A phenylalanine ends the chain of the target, a bacterial KNR4-like protein annotated as a cell wall assembly/cell proliferation coordinating protein. Its ring sits at the tip of a short strand, alongside which a 63-residue minibinder lays a strand of its own. Every structure and every effect on binding described here is computed by a predictive model, not measured.

The target sequence is: MPFPLDETELQKTEKEIGAVLPESYRKAMMKCNGGTVEAWDDTWELFPIFDQTSRKHISRTCNHILNETESAKKWTTYHEDAFAIASNGSGDLLVIFREGKDFAPNVFVWCHEDGALITVAEDFAELGRVCTEGGTFLRF

The starting binder is: SLIKEVERRVEEELKKLEKYKPISVLFYIEINGELMEFYAEGDTSKEASERVMKKILDKLRSQ

In silico complex, binder last:
């Protein structure tokens, strides 16, 4: 079951970033703060947007995009303006790029092995999406 | 060996989450197209992690 995200909570993340997130991504995460997307012949677990409206929401969104981006920046090949929005469970990330006070709408795979960037969508809305509650998704 | 592989990957993900000290943990596990949900809480993050792992393994071993 999806859990919605209040726009005011999303705006706190945008304020911390200093930029407005892509419109299609904003709308998708406000409707359902979690789930998976299909891209590049793979399934990607979306990191949630931090939601501070309750202790349960704080705990369920602890792996939010800002925390995961900070972790990713420890890799020498990670780009300064890339923000991690999903993981495939193998170390690769879906990223979007901040451009000034906005984001480019394109979605890329960041390959952890060599830092390669591969465009997988011109806009987040192009990705096949399954809406689930937040949490860790593992496929076998 | 599927159960062992599931355990290994769950352990990997729990290690990634340790830095956040989550007191509730939610996993979605899909095996051959069947999606299962596992949720646990604890007084500490270690307890929550141990509880969710136990639920996952108990379910898989009961099959």
């Amino acid at each position: 079951m999806p859990f919605p995200l209040d726009e005011t909570e999303l705006q706190k993340t945008e304020k911390e970033i200093g930029a407005v997130l892509p419109e299609s991504y904003r709308k998708a995460m406000m409707k359902c703060n979690g789930g998976t997307v299909e891209a590049w012949d793979d399934t990607w677990e979306l990191f949630p947007i931090f939601d501070q409206t309750s202790r349960k929401h704080i705990s369920r969104t602890c792996n939010h995009i800002l925390n995961e981006t900070e972790s990713a920046k420890k890799w020498t090949t990670y780009h300064e303006d890339a923000f991690a929005i999903a993981s495939n469970g193998s170390g690769d990330l879906l990223v979007i790029f901040r451009e000034g006070k906005d984001f480019a709408p394109n979605v890329f795979v960041w390959c952890h092995e060599d830092g390669a960037l591969i465009t997988v969508a011109e806009d987040f809305a192009e990705l096949g999406r399954v809406c689930t509650e937040g949490g860790t998704f593992l496929r076998f | 060996s599927l159960i062992k592989e599931v355990e290994r990957r769950v352990e990997e993900e729990l290690k990634k989450l340790e830095k956040y000290k989550p007191i509730s943990v939610l996993f979605y596990i899909e095996i051959n197209g069947e999606l299962m949900e596992f949720y646990a809480e604890g007084d500490t993050s270690k307890e929550a992690s141990e509880r969710v792992m136990k639920k996952i393994l108990d379910k898989l071993r009961s099959q």

That phenylalanine, Phe140, meets Leu2, Glu5 and Val6 from the binder's first helix, and Ile29 and Ile31 from its first strand. Backbone hydrogen bonds tie binder residues 26, 28, 30 and 32 to the target's Thr136, Leu138 and Phe140. The far end of the helix and the following loop reach a second patch, around target Cys62. Each design is made from the running best, initially this starting binder, and compared with it.

We begin with Phe27Met/Asn32Gln, and the predicted verdict is an impaired binder. Phe27, in the binder's first strand, rests against target Thr136 and Leu138, while loop residue Asn32 pairs its backbone with Phe140. Flexible methionine may cover that surface less well than a flat ring, but the variant has no reliable placement, and either substitution could be responsible.

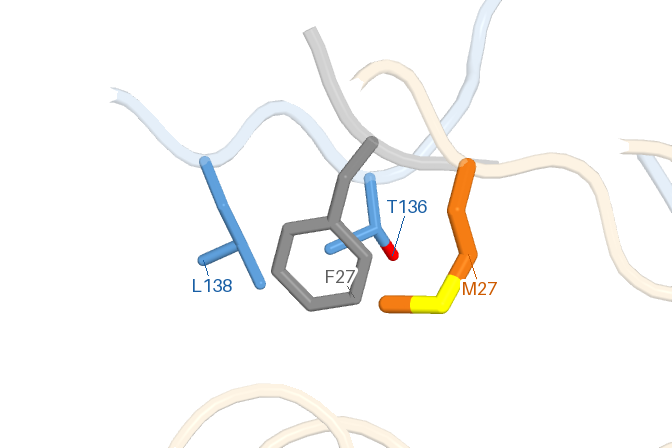
Phe27Met beside target Thr136 and Leu138, with the old side chain gray, the new one orange and target residues blue. In every panel, a dashed line is a polar contact in that particular model; the text goes by what most predictions agree on, which may be fewer bonds.

The model's guess is that Val6Gln/Ile31Val greatly weakens binding. Both original side chains touch target Phe140, one from the helix and one from the strand. Glutamine brings a polar amide to this greasy spot, and valine is a carbon shorter than isoleucine. A poorer seat for the ring is plausible, though the complex is too uncertain to show it.

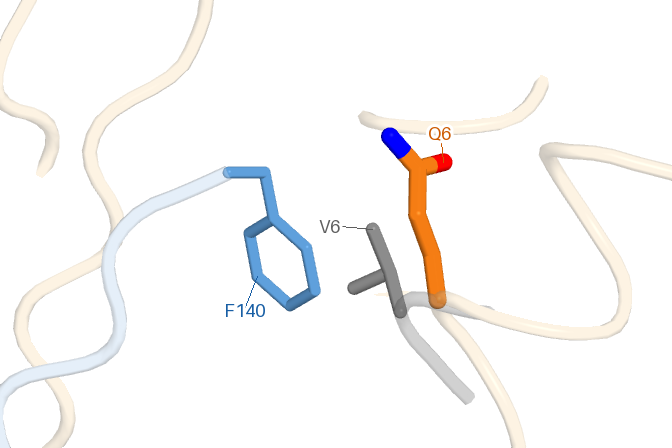
Val6Gln, overlaid on the earlier pose, with target Phe140.

For Lys19Thr/Tyr20Ser, predicted binding deteriorates. At the end of the binder's first helix, Lys19 hydrogen-bonds to target Ser71, and Tyr20 lies against Cys62, Asn63 and Asn67 while bonding to Glu68. No dependable pose emerges, but the short replacements probably cannot reach as far across this patch.

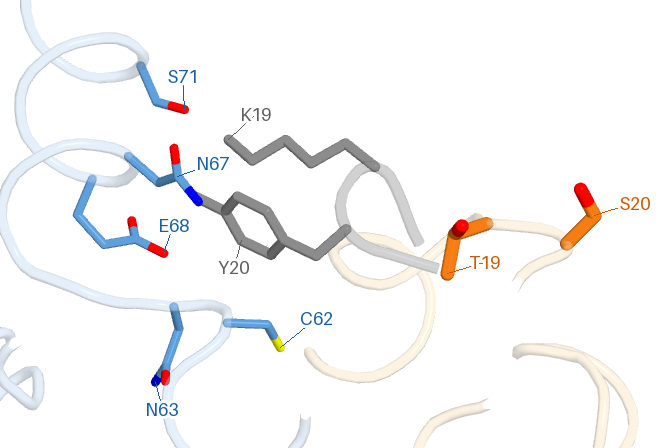
Lys19Thr/Tyr20Ser, overlaid on the earlier pose, with target Cys62, Asn63, Asn67, Glu68 and Ser71.

Lys16Tyr leaves a binder that is computed to be weaker. The helix lysine only grazes target Gly89, whereas the tyrosine leans on target Lys27 and Lys31 in a shifted pose. Binder Glu13 gains a salt bridge to Lys31 and binder Leu17 meets Lys31 and Gly134, but binder Leu26 leaves Gly135. New contacts need not mean progress, since they may come at the expense of the original fit.

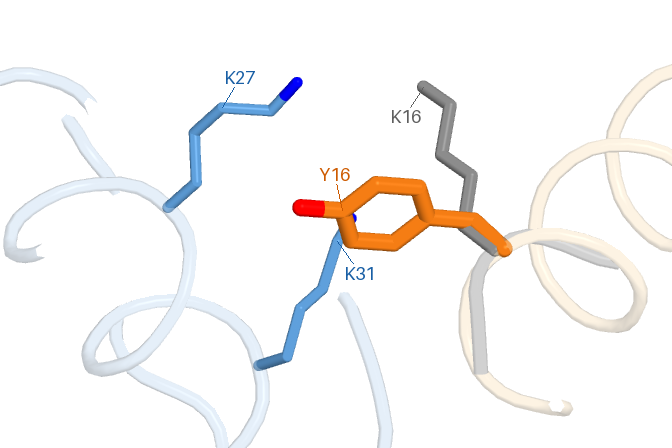
Lys16Tyr with target Lys27 and Lys31, the old binder overlaid on the new pose.

For Ile23Val/Ser24Val, the model expects binding to fall. These residues sit where the binder's loop enters the first strand, and originally just brush the target around Arg55, Ser59 and Arg60. Both valines make backbone hydrogen bonds to Ser59, and Val24 also nestles against it. These apparent gains do not explain the result.

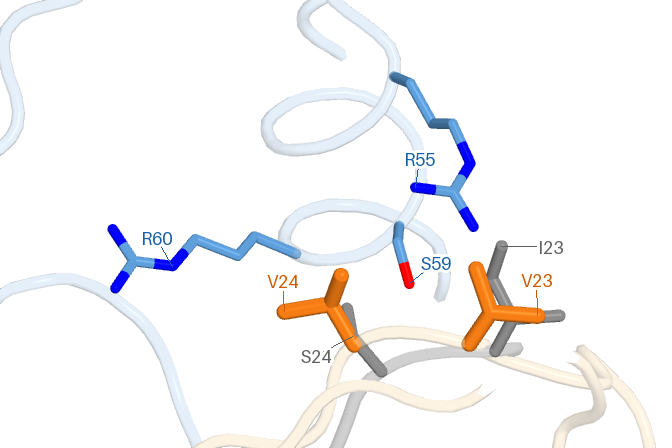
Ile23Val/Ser24Val with target Arg55, Ser59 and Arg60.

Next is Ile31Leu, for which the computed verdict is impaired binding. Leucine still touches target Phe140 from the first strand, but the neighbouring binder residue, Asn32, loses its backbone hydrogen bond to Phe140. Isoleucine branches close to the backbone and suits strands, so it may hold this end of the pairing in place better than its isomer does.

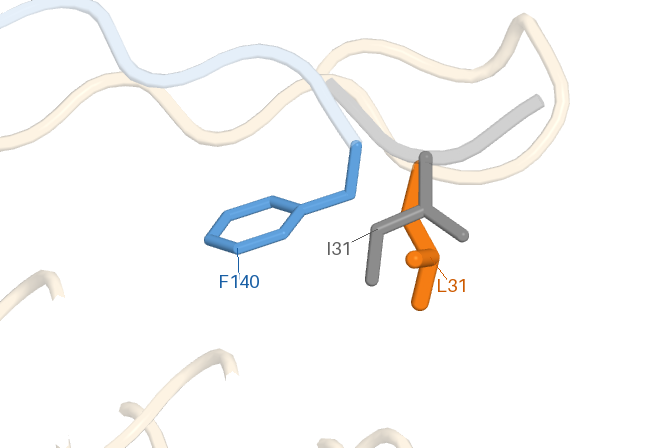
Ile31Leu with target Phe140, the old binder overlaid on the new pose.

The prediction is that Glu13Pro/Leu35Ala weakens binding severely. Binder Glu13 lies against target Thr136 and Leu138, and Leu35, in the second strand, against Phe137. Proline in mid-helix removes a backbone hydrogen bond donor, while alanine gives up most of leucine's nonpolar surface. Either could explain why the model cannot dock this variant with confidence.

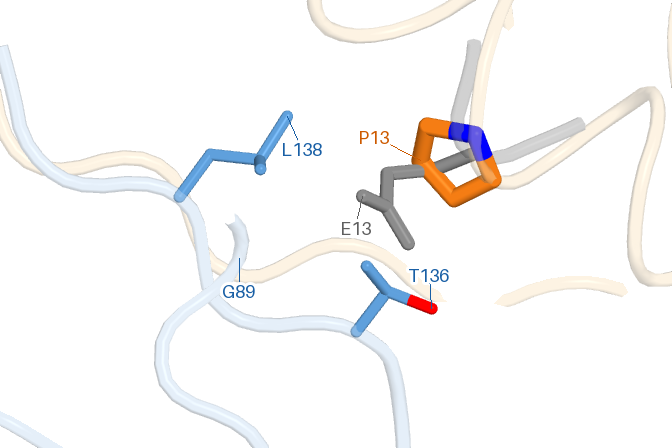
Glu13Pro, overlaid on the earlier pose, with target Gly89, Thr136 and Leu138.

With Val6Thr, modelled binding deteriorates sharply. Threonine has almost the shape of valine, with a hydroxyl replacing one methyl, so this comes close to a pure test of polarity. There is no trustworthy pose to inspect, but the likely lesson is that this helix position needs a nonpolar surface against target Phe140.

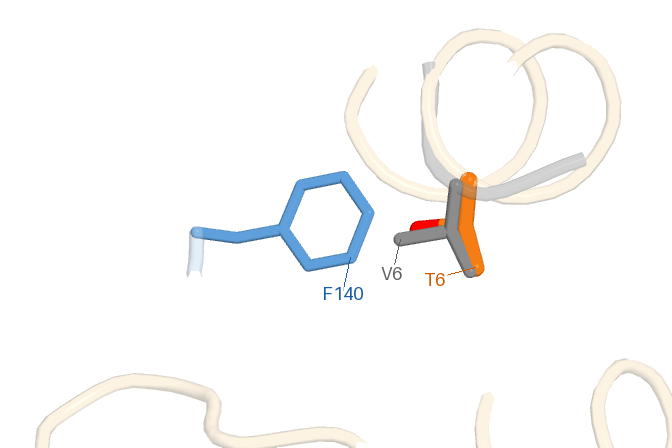
Val6Thr, overlaid on the earlier pose, with target Phe140.

Tyr28Arg is predicted to leave the binder weaker. Besides pairing its backbone with the target strand, this tyrosine contacts target Thr132, Glu133 and Phe137 and hydrogen-bonds to the backbone of Glu133. Arginine trades the rigid ring for a flexible, charged chain. Losing the ring's contacts may be the cost, although the variant's placement remains unresolved.

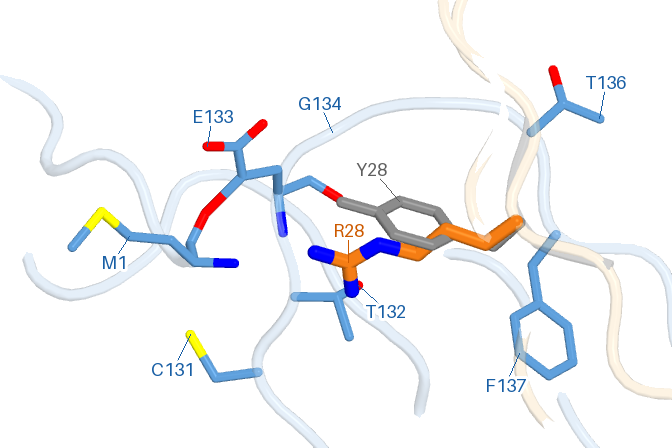
Tyr28Arg, overlaid on the earlier pose, with target Met1, Cys131, Thr132, Glu133, Gly134, Thr136 and Phe137.

For Tyr20Gln/Tyr28Thr, binding is expected to fall. The binder gives up one ring at the target's Cys62 patch and another beside Phe137. Both replacements can form hydrogen bonds but offer less surface, which may be the trouble. With no convincing pose, the two effects cannot be separated, and the starting binder remains the running best.

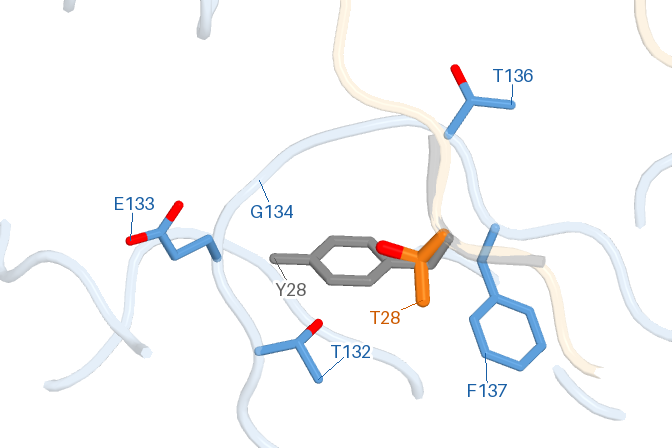
Tyr28Thr, overlaid on the earlier pose, with target Thr132, Glu133, Gly134, Thr136 and Phe137.

Now take Tyr28Arg/Glu34Lys, whose predicted verdict is a greatly improved binder. Arg28 gives up the tyrosine's contacts with target Thr132 and Glu133, keeps the backbone pairing and the contact with Phe137, and forms a salt bridge with target Glu45. In the helix, binder Arg9 gains a hydrogen bond to the backbone of Gly89 and binder Lys16 a backbone hydrogen bond to Asn67, although binder Glu13 comes near the like-charged Glu68.

Position 34, in the second strand, has no steady contact with the target before or after. Yet Tyr28Arg alone fares worse than the start, so Glu34Lys makes the difference in this background. Reversing its charge may suit an acidic target or steady the binder's own sheet, but the contacts do not say. Both substitutions are carried forward in the new running best.

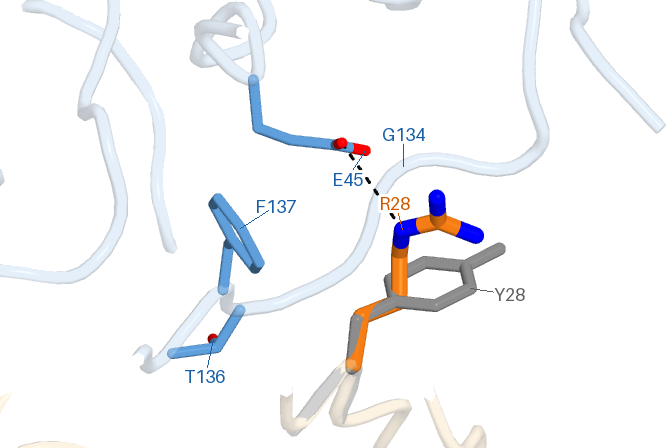
Tyr28Arg with target Glu45, Gly134, Thr136 and Phe137, the old binder overlaid on the new pose.

The model suggests that Leu17Gln greatly weakens binding. In the running best, this helix leucine sits against target Cys62 and Asn63. Glutamine keeps Cys62 and hydrogen-bonds to Thr136, and binder Leu35 picks up Phe137, but the Asn63 contact and the bond from binder Lys16 to Asn67 disappear. A new hydrogen bond apparently does not repay placing an amide where a hydrophobic side chain fits.

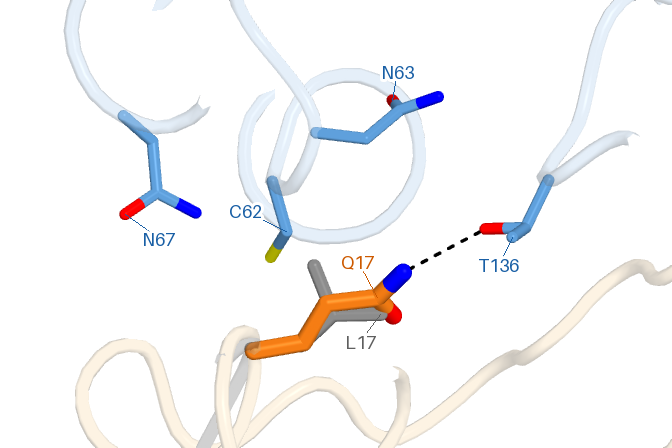
Leu17Gln with target Cys62, Asn63, Asn67 and Thr136.

For Lys46Glu, computed binding deteriorates steeply. Lys46, in the binder's second helix, makes no lasting contact with the target, and the variant cannot be placed reliably, so contacts offer no explanation. The charge reversal is the opposite of Glu34Lys, which fits a preference for a less negative binder, though an effect on the fold is also possible.

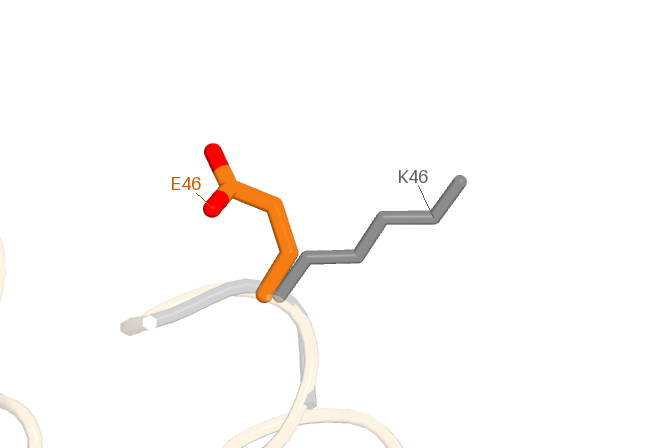
Lys46Glu, overlaid on the earlier pose, with no target residue near enough to draw.

Glu5Val/Ser24Tyr leaves a much weaker binder in the prediction. Valine preserves the helix contact with target Phe140, while tyrosine at the start of the strand loses serine's faint touch on Ser59 and finds no steady partner. Elsewhere, binder Arg9 and Lys16 lose their hydrogen bonds to Arg139 and Asn67 respectively, and binder Lys19 loses a salt bridge to Glu70. The helix seems to sit less well, but neither substitution can be singled out.

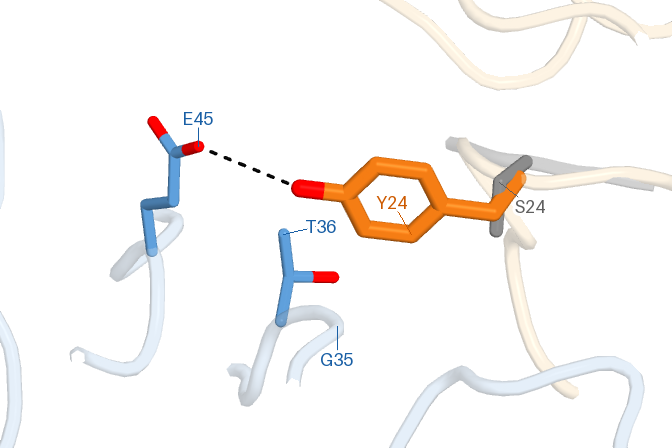
Ser24Tyr with target Gly35, Thr36 and Glu45, the old binder overlaid on the new pose.

For Glu30Ser, the model expects binding to rise. The glutamate, in the first strand, contacts target Phe137 and forms a salt bridge with Arg139. Serine surrenders both, yet still touches Arg139 and keeps the backbone bonds to Leu138 and Phe140. Binder Leu26 also loses contact with Glu133. These losses do not explain the gain, but shedding a negative charge may be worth more than an exposed salt bridge. Ser30 joins the running best.

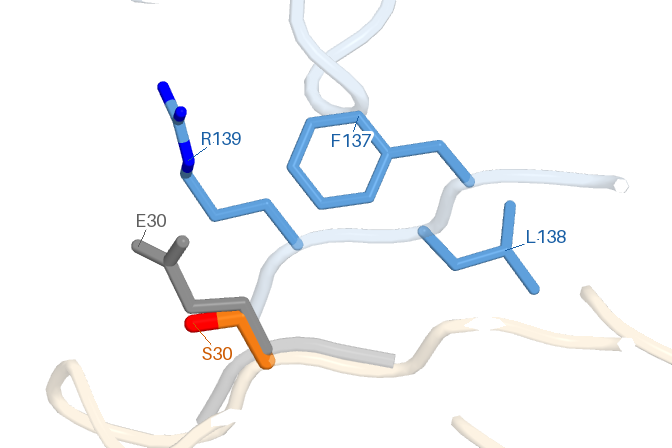
Glu30Ser with target Phe137, Leu138 and Arg139.

Val6Thr returns on this new background, and the predicted verdict is an impaired binder. Threonine touches target Phe140 as valine does, and binder Leu26 regains Glu133. The contact survives, so the penalty probably lies in its chemistry, with a hydroxyl giving up water to sit beside a nonpolar ring. Val6 stays.

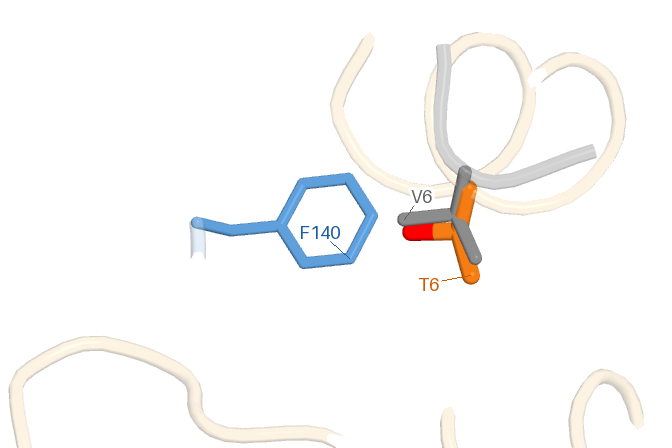
Val6Thr with target Phe140.

The best design overall is Tyr28Arg/Glu30Ser/Glu34Lys, which has a confidently modelled interface and is predicted to bind far better than the start. Its sequence is: SLIKEVERRVEEELKKLEKYKPISVLFRISINGKLMEFYAEGDTSKEASERVMKKILDKLRSQ

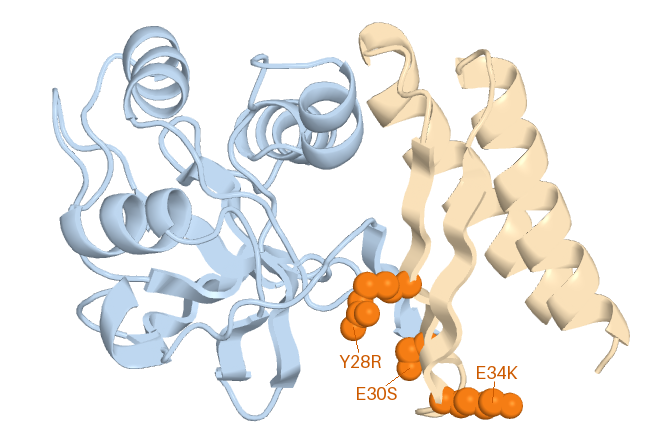
The whole final complex, with the target pale blue, the binder pale orange and the side chains of Tyr28Arg/Glu30Ser/Glu34Lys as orange spheres.

Against this target, the predictions favor a binder whose residues 26 to 32 pair with the terminal strand and which offers Phe140 a nonpolar seat. That means valine at binder position 6, where even threonine costs something, and isoleucine over leucine at 31. At the target's Cys62 patch they favor hydrophobic Leu17, with lysine over tyrosine at nearby position 16. The binder's Arg9 supplies hydrogen bonds to the target backbone, and Tyr20 and Phe27 supply aromatic surface, though none of the three is tested alone.

They also favor arginine at 28, reaching target Glu45, when lysine at 34 accompanies it, along with a small neutral serine at 30 and lysine kept at 46. They argue against polar side chains at 6 and 17 and against disturbing the strand pairing, and more tentatively against proline in the first helix and added negative charge, even away from the interface.